The target is a bacterial dihydrofolate reductase.

Target sequence: MSEIKIIAAIDSKRGLAKAGKIPWNLPADRSYFRKHVEDGPVAMGWNTYVSNKYKPYGKGKNIIFTRQREKPDDVAISKDAIRFFSKLKEDIWVAGGGQVYKAALPYATHLYLTRVEGNFQCDVFFPEFEDKFKLAHKEKLKTENNTKYQFEIWERK

Starting antibody Fv, numbered sequentially along each chain: VH: EVQLVESGPALVKPTQTLTLTCSFSGFSMSTSIVIASWIRQPPGKALEWLALIISSRRNQYITYSSSLKTRLTISKDTSKSQVVLTMTNMDPVDTATYYCARVRQRSSYSSFFFGLWGRGTLVTVSS VL: QPVLTQPPSASGTPGQRVTISCSGSSSNIGRNAVSWYQQVPGTAPKLLIYGDNKRPSGVPDRFSGSKSATSASLAISGLQSEDEADYYCAALADYDDIIFVFGGGTKLTVL

Predicted structure:
């Protein structure tokens, strides 16, 4: 059975980004993300790929969901995230953004969530998830750069 | 087959602005992400990286050598399949062979590298 | 001035193995892949090695690359007279941006 693992950091209102940028600065969360996605495969949207300066995540296969006509060098392209996840036969990480999380959520088996305390007045949001997932693991509350955060793993009910 | 050819003036006077063009053939900028770079080499000296552009229809990412960034502009002209470098306030120390290169990436190795180089164009800056 | 340090020269006789070092820092070589370029005098550079140790199609297997911590090495086994050239390493200067730095180059002489 394929594990489809979403990884995301969300604020108190499930916010992901403000004006195209992550409004908090958590080096530990970036390290956590890189560690988990290192061996791939990783799927993401075009805006996430571009915001990472056209760099693939980790050493594994990267899949970019886009309808852009230009093909990136040495990454896979899919035009239909819902169809992609419905047919998937392998484990995968899902790295965002908001539309990709929404498309992946019905198929996701695990959510690796960083819960960032506070309302950062985001304009892009992670979908509601608590009716379909149960909290499986929760690490200690931590503080970095005056921001409190907590790593959680949720599993599909 | 992809090829890169640099073009521009062979001689520039001090203080003038240099404009160099890299023409791509065998490659469609409308169907592929363009990653291009400029590198120079003064006679008998080491390679020096100048600038890079990654460009799509809707987005671009540009970086410059920190020591030269105030003098450099890199841009793409998709209709002509060209990448253009402009360097202001030229000085005799800027005499060099200027290369354009196509930058490739491999996700399996998290690497960027100069996969294909133009033949270079010598630019002499003298009064 | 280069951020990556190479010996200015190296030499060997035909058939020997020669290595060329490239020393950097934790911010460049320590975090980013190294590529190597051969430049025959009067010509443009040519890619030899990418991703620390991968050869592109058409490069003989007697060229190999390796990396340990903040230092990289190009090895040339079975040295041939046509290997006489300048050799450059390159890497991204740091993790976050796509900004390149080159080594100062090594002139290889085949005796």
């Amino acid at each position: 059975m394929s594990e489809i693992k979403i990884i995301a950091a969300i604020d108190s209102k499930r916010g992901l980004a403000k004006a195209g940028k992550i409004p908090w600065n958590l080096p530990a969360d970036r390290s956590y993300f890189r560690k988990h996605v290192e061996d791939g495969p990783v799927a993401m949207g075009w805006n996430t790929y571009v915001s990472n300066k056209y760099k693939p995540y980790g050493k594994g296969k990267n899949i970019i969901f886009t309808r852009q006509r230009e093909k990136p060098d040495d990454v896979a392209i899919s035009k239909d995230a819902i169809r992609f996840f419905s047919k998937l036969k392998e484990d995968i990480w899902v790295a965002g953004g908001g539309q990709v999380y929404k498309a992946a959520l019905p198929y996701a088996t695990h959510l690796y969530l960083t819960r960032v305390e506070g309302n950062f007045q985001c304009d892009v949001f992670f979908p509601e998830f608590e009716d379909k997932f149960k909290l499986a693991h929760k690490e200690k509350l931590k503080t970095e750069n005056n921001t409190k955060y907590q790593f959680e793993i949720w599993e599909r009910k | 087959e992809v090829q890169l050819v640099e073009s521009g003036p062979a001689l520039v006077k001090p203080t003038q602005t240099l404009t160099l063009t890299c023409s791509f053939s065998g490659f469609s900028m409308s169907t592929s992400i363009v990653i291009a770079s400029w590198i120079r080499q003064p006679p008998g000296k080491a390679l020096e990286w100048l600038a890079l552009i990654i460009s799509s229809r809707r987005n671009q990412y540009i970086t410059y050598s920190s020591s030269l960034k105030t003098r450099l502009t890199i841009s793409k002209d998709t209709s002509k399949s060209q990448v253009v470098l402009t360097m202001t306030n030229m000085d005799p120390v800027d005499t060099a062979t200027y290369y354009c290169a196509r930058v490739r990436q491999r996700s399996s190795y998290s690497s960027f590298f100069f996969g294909l180089w133009g033949r270079g164009t010598l630019v002499t800056v003298s009064s | 001035q280069p951020v990556l340090t190479q010996p200015p020269s190296a030499s060997g006789t035909p058939g020997q193995r020669v290595t060329i070092s490239c020393s950097g820092s934790s911010s460049n070589i320590g975090r980013n892949a190294v590529s190597w370029y051969q430049q025959v005098p009067g010509t443009a550079p040519k890619l030899l090695i990418y991703g620390d140790n991968k050869r592109p199609s058409g490069v003989p297997d007697r060229f190999s690359g390796s990396k340990s911590a903040t230092s990289a090495s190009l090895a040339i086994s079975g040295l041939q007279s046509e290997d006489e050239a300048d050799y450059y390493c390159a890497a991204l200067a740091d993790y976050d941006d796509i900004i390149f730095v080159f080594g100062g180059g090594t002139k290889l002489t085949v005796l």

All structures and binding effects described here, however plausible, are computed predictions and have not been measured.

## Round 1: heavy-chain S32G

The predicted affinity class for heavy-chain S32G is compromised relative to the starting design, which remains the template. S32, in CDR-H1, only grazes target E70 and K71, and glycine keeps just the faint contact with K71. The larger changes are next door: heavy-chain T31 and I33 lose their main-chain hydrogen bonds with target K71, and I33 no longer rests against E70. Glycine makes a backbone more flexible, so serine may serve mainly to hold its neighbours in register with this target loop.

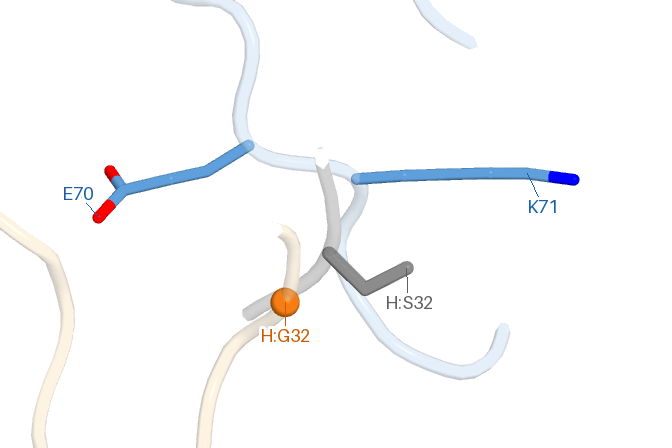
Heavy-chain S32G beside target E70 and K71, with the old side chain in gray, the new residue in orange and target residues in blue. Only one of the repeated predictions is pictured each time, with dashes for its possible hydrogen bonds; some don't hold up in repeat predictions, and the text doesn't count them.

## Round 2: heavy-chain I54P

The heavy-chain I54P variant is predicted to bind the target far worse than the template and is set aside. I54, in CDR-H2, lies against the ring of target Y54. With proline, the complex cannot be modelled reliably, so no new contacts can be described. Proline restricts the backbone and lacks an amide hydrogen, which could distort CDR-H2 as well as removing a branched hydrophobic partner for the tyrosine.

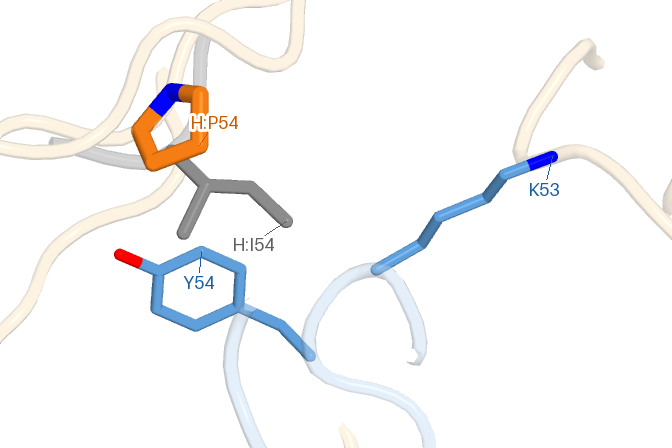
Heavy-chain I54P with target K53 and Y54.

## Round 3: light-chain I98T

If light-chain I98T goes ahead, the template is expected to be the better binder, so isoleucine stays. This CDR-L3 residue brushes target K53 and K55, whereas threonine brushes only K53. Farther away, heavy-chain I33 loses its contact with target E70 and its main-chain hydrogen bond with K71, and heavy-chain Q105 parts from target P56. A smaller, more polar residue may support the hydrocarbon stem of K55 less well, although the local change does not readily explain the distant losses.

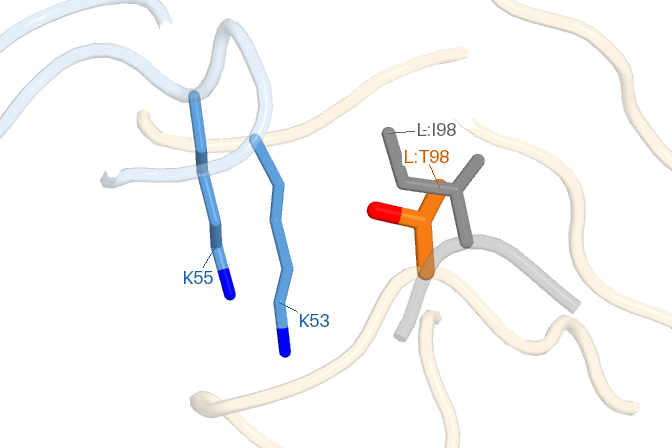
Light-chain I98T with target K53 and K55.

## Round 4: heavy-chain R57Y

In summary, heavy-chain R57Y is a predicted improvement, and the variant becomes the template. Both arginine and tyrosine at this CDR-H2 position hydrogen-bond to target E70 through the backbone. Arginine forms no salt bridge with that glutamate, so none is sacrificed. The new contact comes from neighbouring heavy-chain S56, which now settles against target Y54. A neutral, less flexible side chain may seat the loop better, and it also removes a positive charge from a region that includes target R69 and K71.

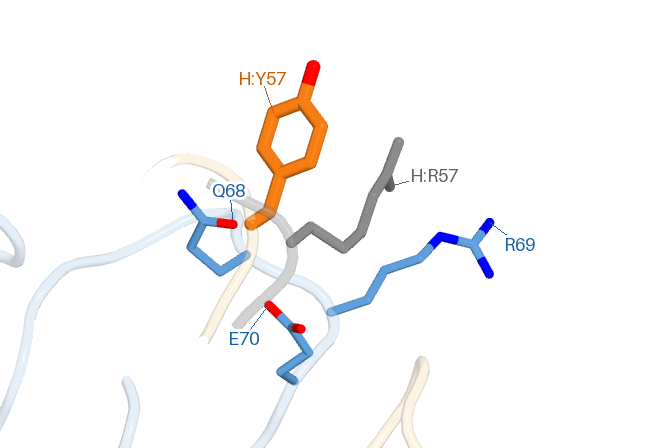
Heavy-chain R57Y with target Q68, R69 and E70.

## Round 5: heavy-chain Y61F

The prediction flags heavy-chain Y61F for a possible large loss of affinity, and the R57Y template is kept. Phenylalanine at this CDR-H2 position lies against target K53 and Y54, just as tyrosine does. Elsewhere, heavy-chain Q105 gains a hydrogen bond to target Y49, while light-chain I98 loses contact with target K55. These shifts hardly account for so large an effect. The swap removes only a hydroxyl, which suggests that this group matters even though it has no modelled hydrogen bond to the target.

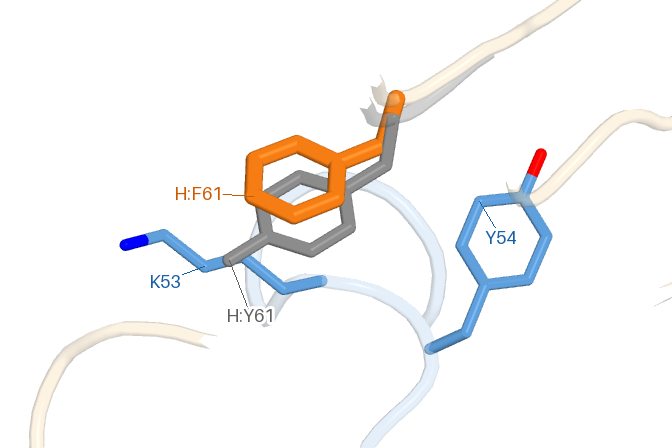
Heavy-chain Y61F with target K53 and Y54.

## Round 6: heavy-chain Y109F

The computed affinity class for heavy-chain Y109F is essentially unaltered, and the template keeps its tyrosine. Either ring at this CDR-H3 position makes only glancing contact with target K59, and no other contacts change. The hydroxyl appears dispensable here, so the same chemical change can have very different consequences at different sites.

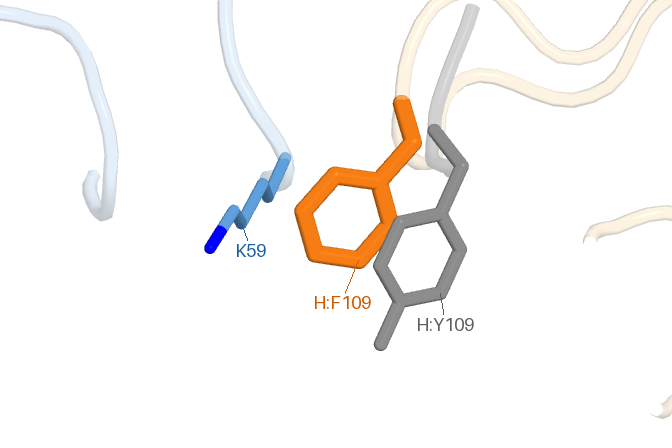
Heavy-chain Y109F with target K59.

## Round 7: light-chain Y95R

Against this target, the light-chain Y95R variant is predicted to bind about as well as the template and is not adopted. Y95, in CDR-L3, leans on the helix residue R34 of the target and hydrogen-bonds to target K55 through its backbone. Arginine preserves both interactions but brings a positive charge close to R34. Heavy-chain Q105 also gains a hydrogen bond to the backbone of target D73, while heavy-chain R106 loses its contact with D74. Any repulsion seems small or offset, and the backbone bond needs no particular side chain.

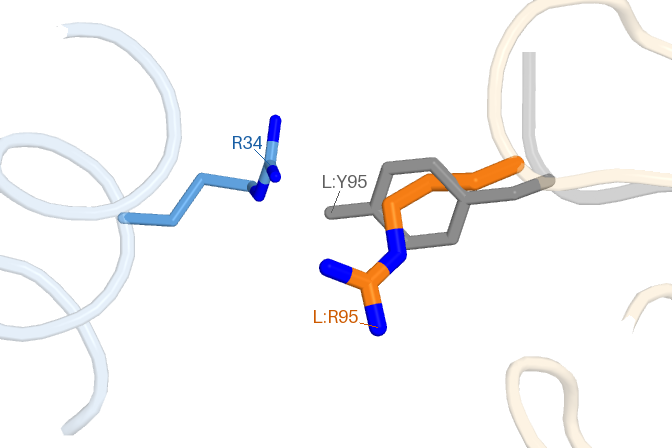
Light-chain Y95R with target R34.

## Round 8: light-chain Y95H

If light-chain Y95H goes ahead, the template is expected to be roughly matched as a binder, so it stays as it is. The smaller histidine ring gives up the contact with target R34 but retains the backbone hydrogen bond to K55. This suggests that side-chain contact with R34 contributes little at this position.

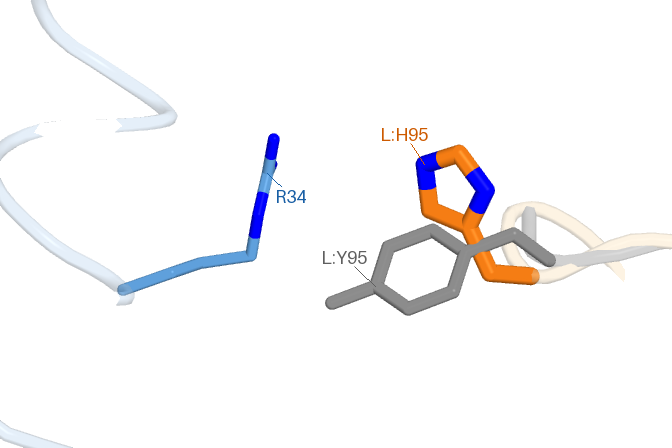
Light-chain Y95H with target R34.

## Round 9: heavy-chain S107Q

Heavy-chain S107Q amounts to a predicted improvement and joins R57Y in the template. Serine at this CDR-H3 position sits against target P56 and has a backbone hydrogen bond to D74. Glutamine keeps the bond and trades the contact with P56 for one with D74. Its longer, neutral, polar side chain plausibly covers more of this loop surface while remaining compatible with the aspartate and nearby lysines.

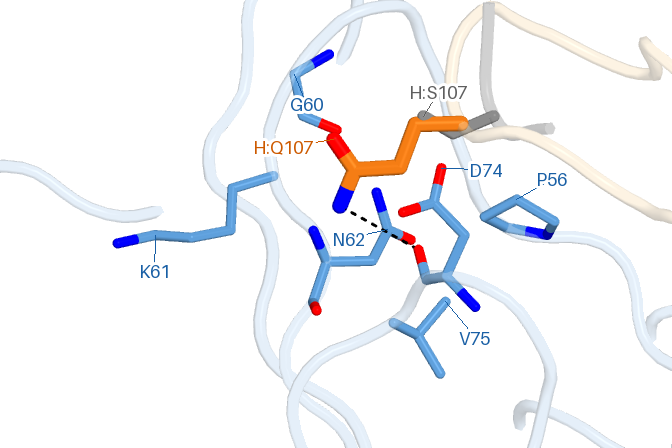
Heavy-chain S107Q with target P56, G60, K61, N62, D74 and V75.

## Round 10: heavy-chain S56R

Heavy-chain S56R is flagged for a possible large drop in predicted affinity and is not carried forward. In the template, S56 of CDR-H2 nestles against target W46 and Y54 and hydrogen-bonds to Y54. The arginine variant yields no trustworthy binding arrangement. A site that fits serine beside these aromatic rings probably lacks room for a long, charged side chain.

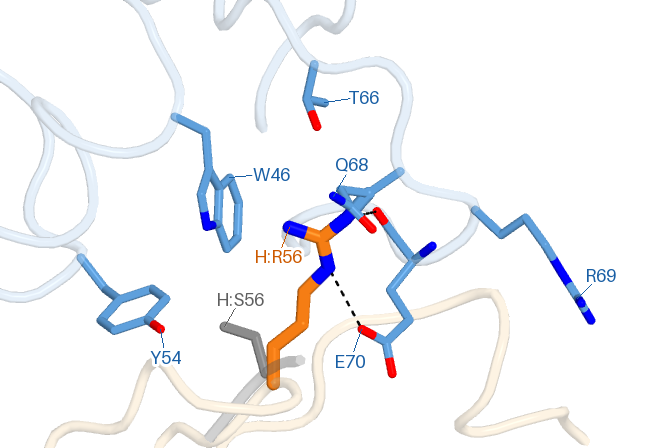
Heavy-chain S56R with target W46, Y54, T66, Q68, R69 and E70.

## Round 11: heavy-chain V103R

The predicted affinity class for heavy-chain V103R is severely compromised, and valine is retained. V103, in CDR-H3, makes only marginal contact with target D73. Although arginine might seem a natural partner for that aspartate, the variant cannot be placed on the target with confidence. Valine may support the shape of CDR-H3, and a bulky charge here could disturb heavy-chain R104 and R106, which already form salt bridges with D73.

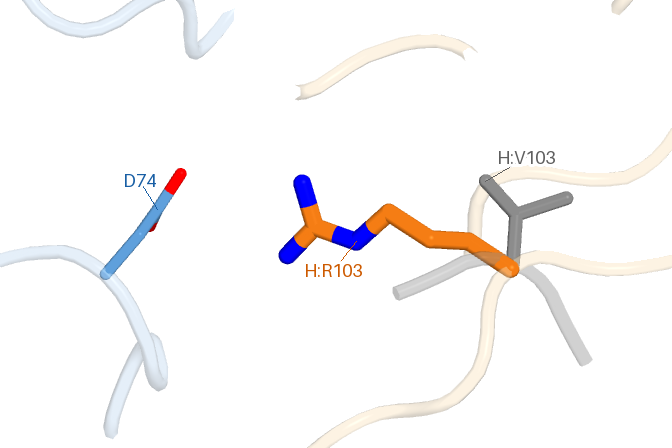
Heavy-chain V103R with target D74.

## Round 12: light-chain Y95F

The light-chain Y95F variant is modelled as about as good a binder as the template, which is left unchanged. Phenylalanine keeps both the contact with target R34 and the backbone hydrogen bond to K55, and heavy-chain S110 gains a hydrogen bond to the backbone of target G58. Arginine, histidine and phenylalanine are all tolerated at light-chain position 95, consistent with a role played mostly by the main chain.

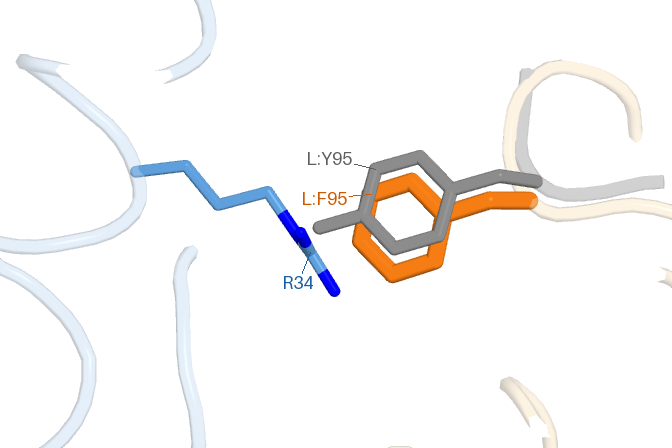
Light-chain Y95F with target R34.

## Round 13: heavy-chain Y61L

If heavy-chain Y61L goes ahead, the template is predicted to be by far the better binder, so tyrosine stays. Leucine still contacts target K53 and Y54. Heavy-chain I33 gains contact with target Y54 and heavy-chain Q105 hydrogen-bonds to its backbone, while heavy-chain S56 parts from Y54 and heavy-chain R106 from target D74. As with phenylalanine, the direct contacts do not explain the result. Both replacements lack the hydroxyl, so tyrosine may provide a polar interaction or a precise fit that hydrophobic bulk alone cannot.

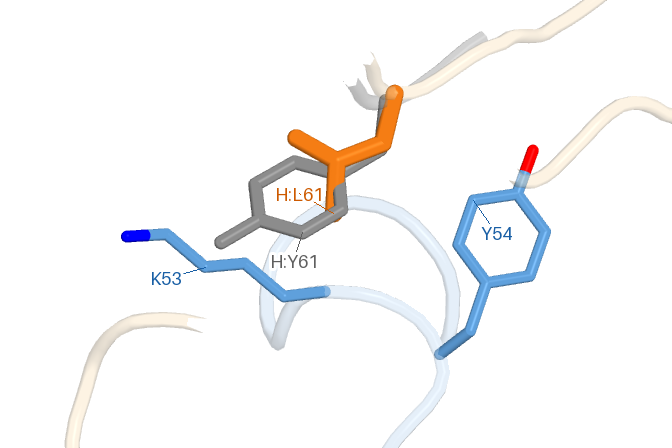
Heavy-chain Y61L with target K53 and Y54.

## Round 14: heavy-chain R106S

In summary, heavy-chain R106S is a major predicted setback, and the template stands. R106, in CDR-H3, forms a salt bridge with target D73 and lies along D74. Serine loses the bridge and scarcely reaches D74. Heavy-chain I33 also loses its contact with target E70 and its main-chain bond with K71, and heavy-chain Q105 leaves target P56, although both residues pick up interactions with target Y54. The long, positive side chain appears to anchor this acidic stretch, and heavy-chain R104 does not seem to suffice alone.

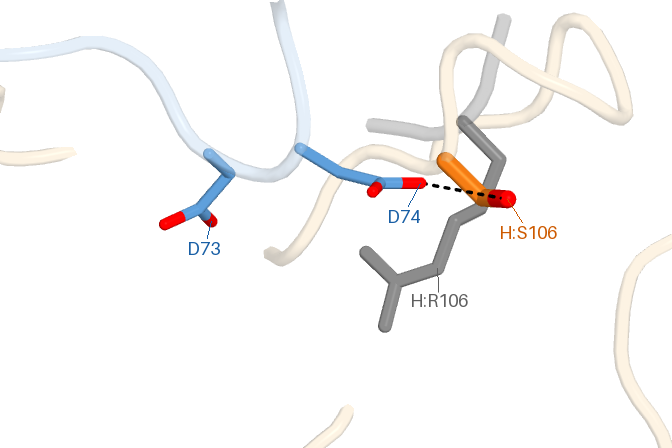
Heavy-chain R106S with target D73 and D74.

## Round 15: heavy-chain S32G

Heavy-chain S32G, now made on the template carrying R57Y and S107Q, is flagged for a possible large loss of predicted affinity and is dropped. Of serine's light contacts with target E70 and K71, glycine keeps only that with E70. As in round 1, heavy-chain T31 and I33 lose their main-chain bonds with K71, and I33 loses E70. New heavy-chain interactions, of I33 with target Y54, Y57 with E70 and Q105 with Y49, apparently do not compensate. The recurrence supports a structural role for S32.

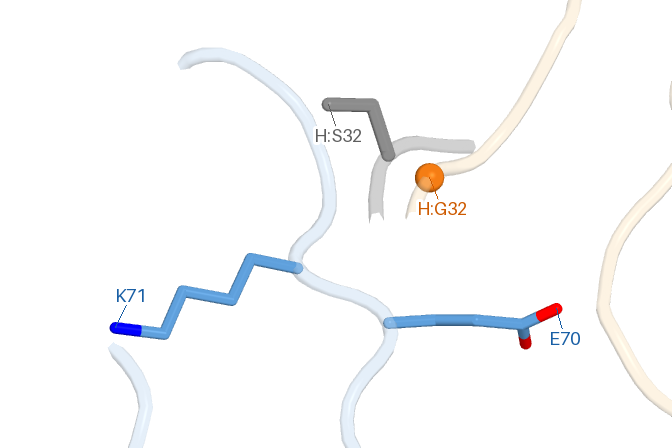
Heavy-chain S32G with target E70 and K71.

## Round 16: heavy-chain N59M

The computed affinity class for heavy-chain N59M is heavily compromised, leaving the template in place. N59, in CDR-H2, hydrogen-bonds to target W46, rests against V50 and has a backbone hydrogen bond to Y54. No dependable model of the complex emerges with methionine. Despite the hydrophobic surroundings, the site probably needs a compact polar group that can pair with the tryptophan, a role for which methionine is poorly suited.

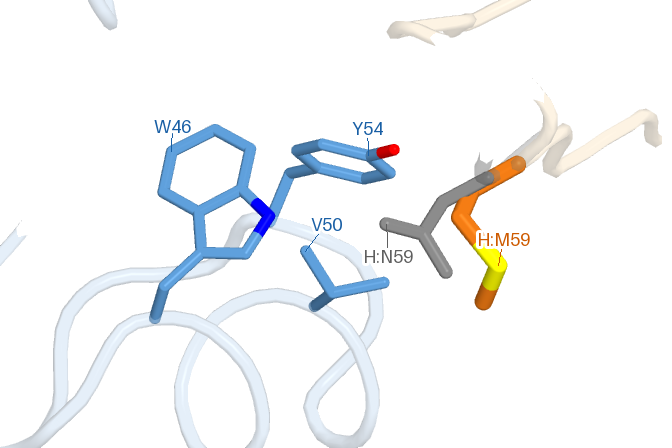
Heavy-chain N59M with target W46, V50 and Y54.

## Final design and target preferences

The best design overall carries heavy-chain R57Y and S107Q. It is predicted to bind far better than the starting design, with moderate confidence in the modelled interface.

Final sequence: VH: EVQLVESGPALVKPTQTLTLTCSFSGFSMSTSIVIASWIRQPPGKALEWLALIISSYRNQYITYSSSLKTRLTISKDTSKSQVVLTMTNMDPVDTATYYCARVRQRQSYSSFFFGLWGRGTLVTVSS VL: QPVLTQPPSASGTPGQRVTISCSGSSSNIGRNAVSWYQQVPGTAPKLLIYGDNKRPSGVPDRFSGSKSATSASLAISGLQSEDEADYYCAALADYDDIIFVFGGGTKLTVL

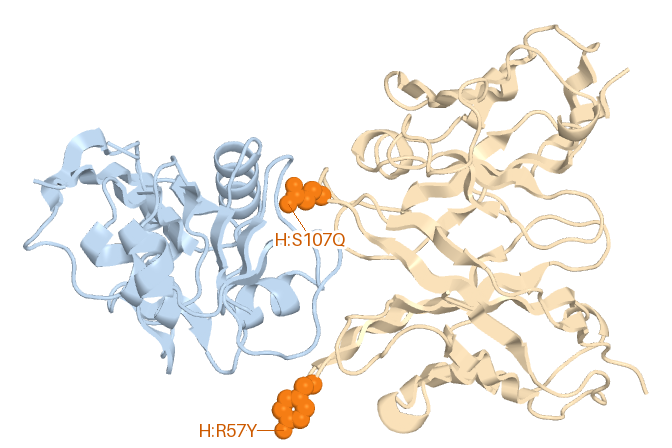
The final complex, with the target in pale blue, the binder in pale orange and side chains that differ from the start as orange spheres.

At the target surface formed by W46, V50, K53 and Y54, the predictions favor a closely fitted CDR-H2. On the heavy chain, this means hydrophobic I54, small polar S56, hydrogen-bonding N59 and tyrosine at 61, with tyrosine preferred to arginine at 57.

Along the target loop from E70 to D74, they favor main-chain pairing of heavy-chain T31 and I33 with K71, supported by S32. They also favor positive charge facing D73, supplied by heavy-chain R106 and the untested R104, and glutamine at heavy-chain 107 against D74. On the light chain, isoleucine is preferred to threonine at 98, while the untested D96 and D97 form modelled salt bridges with target R34 and K53, respectively. Light-chain 95 tolerates varied side chains, and heavy-chain 109 can do without its hydroxyl.

On the heavy chain, the predictions argue against glycine at 32, proline at 54, arginine at 56 or 103, methionine at 59, phenylalanine or leucine at 61, and serine at 106. Residues that scarcely touch the target also merit care, since they may position the ones that carry the interface.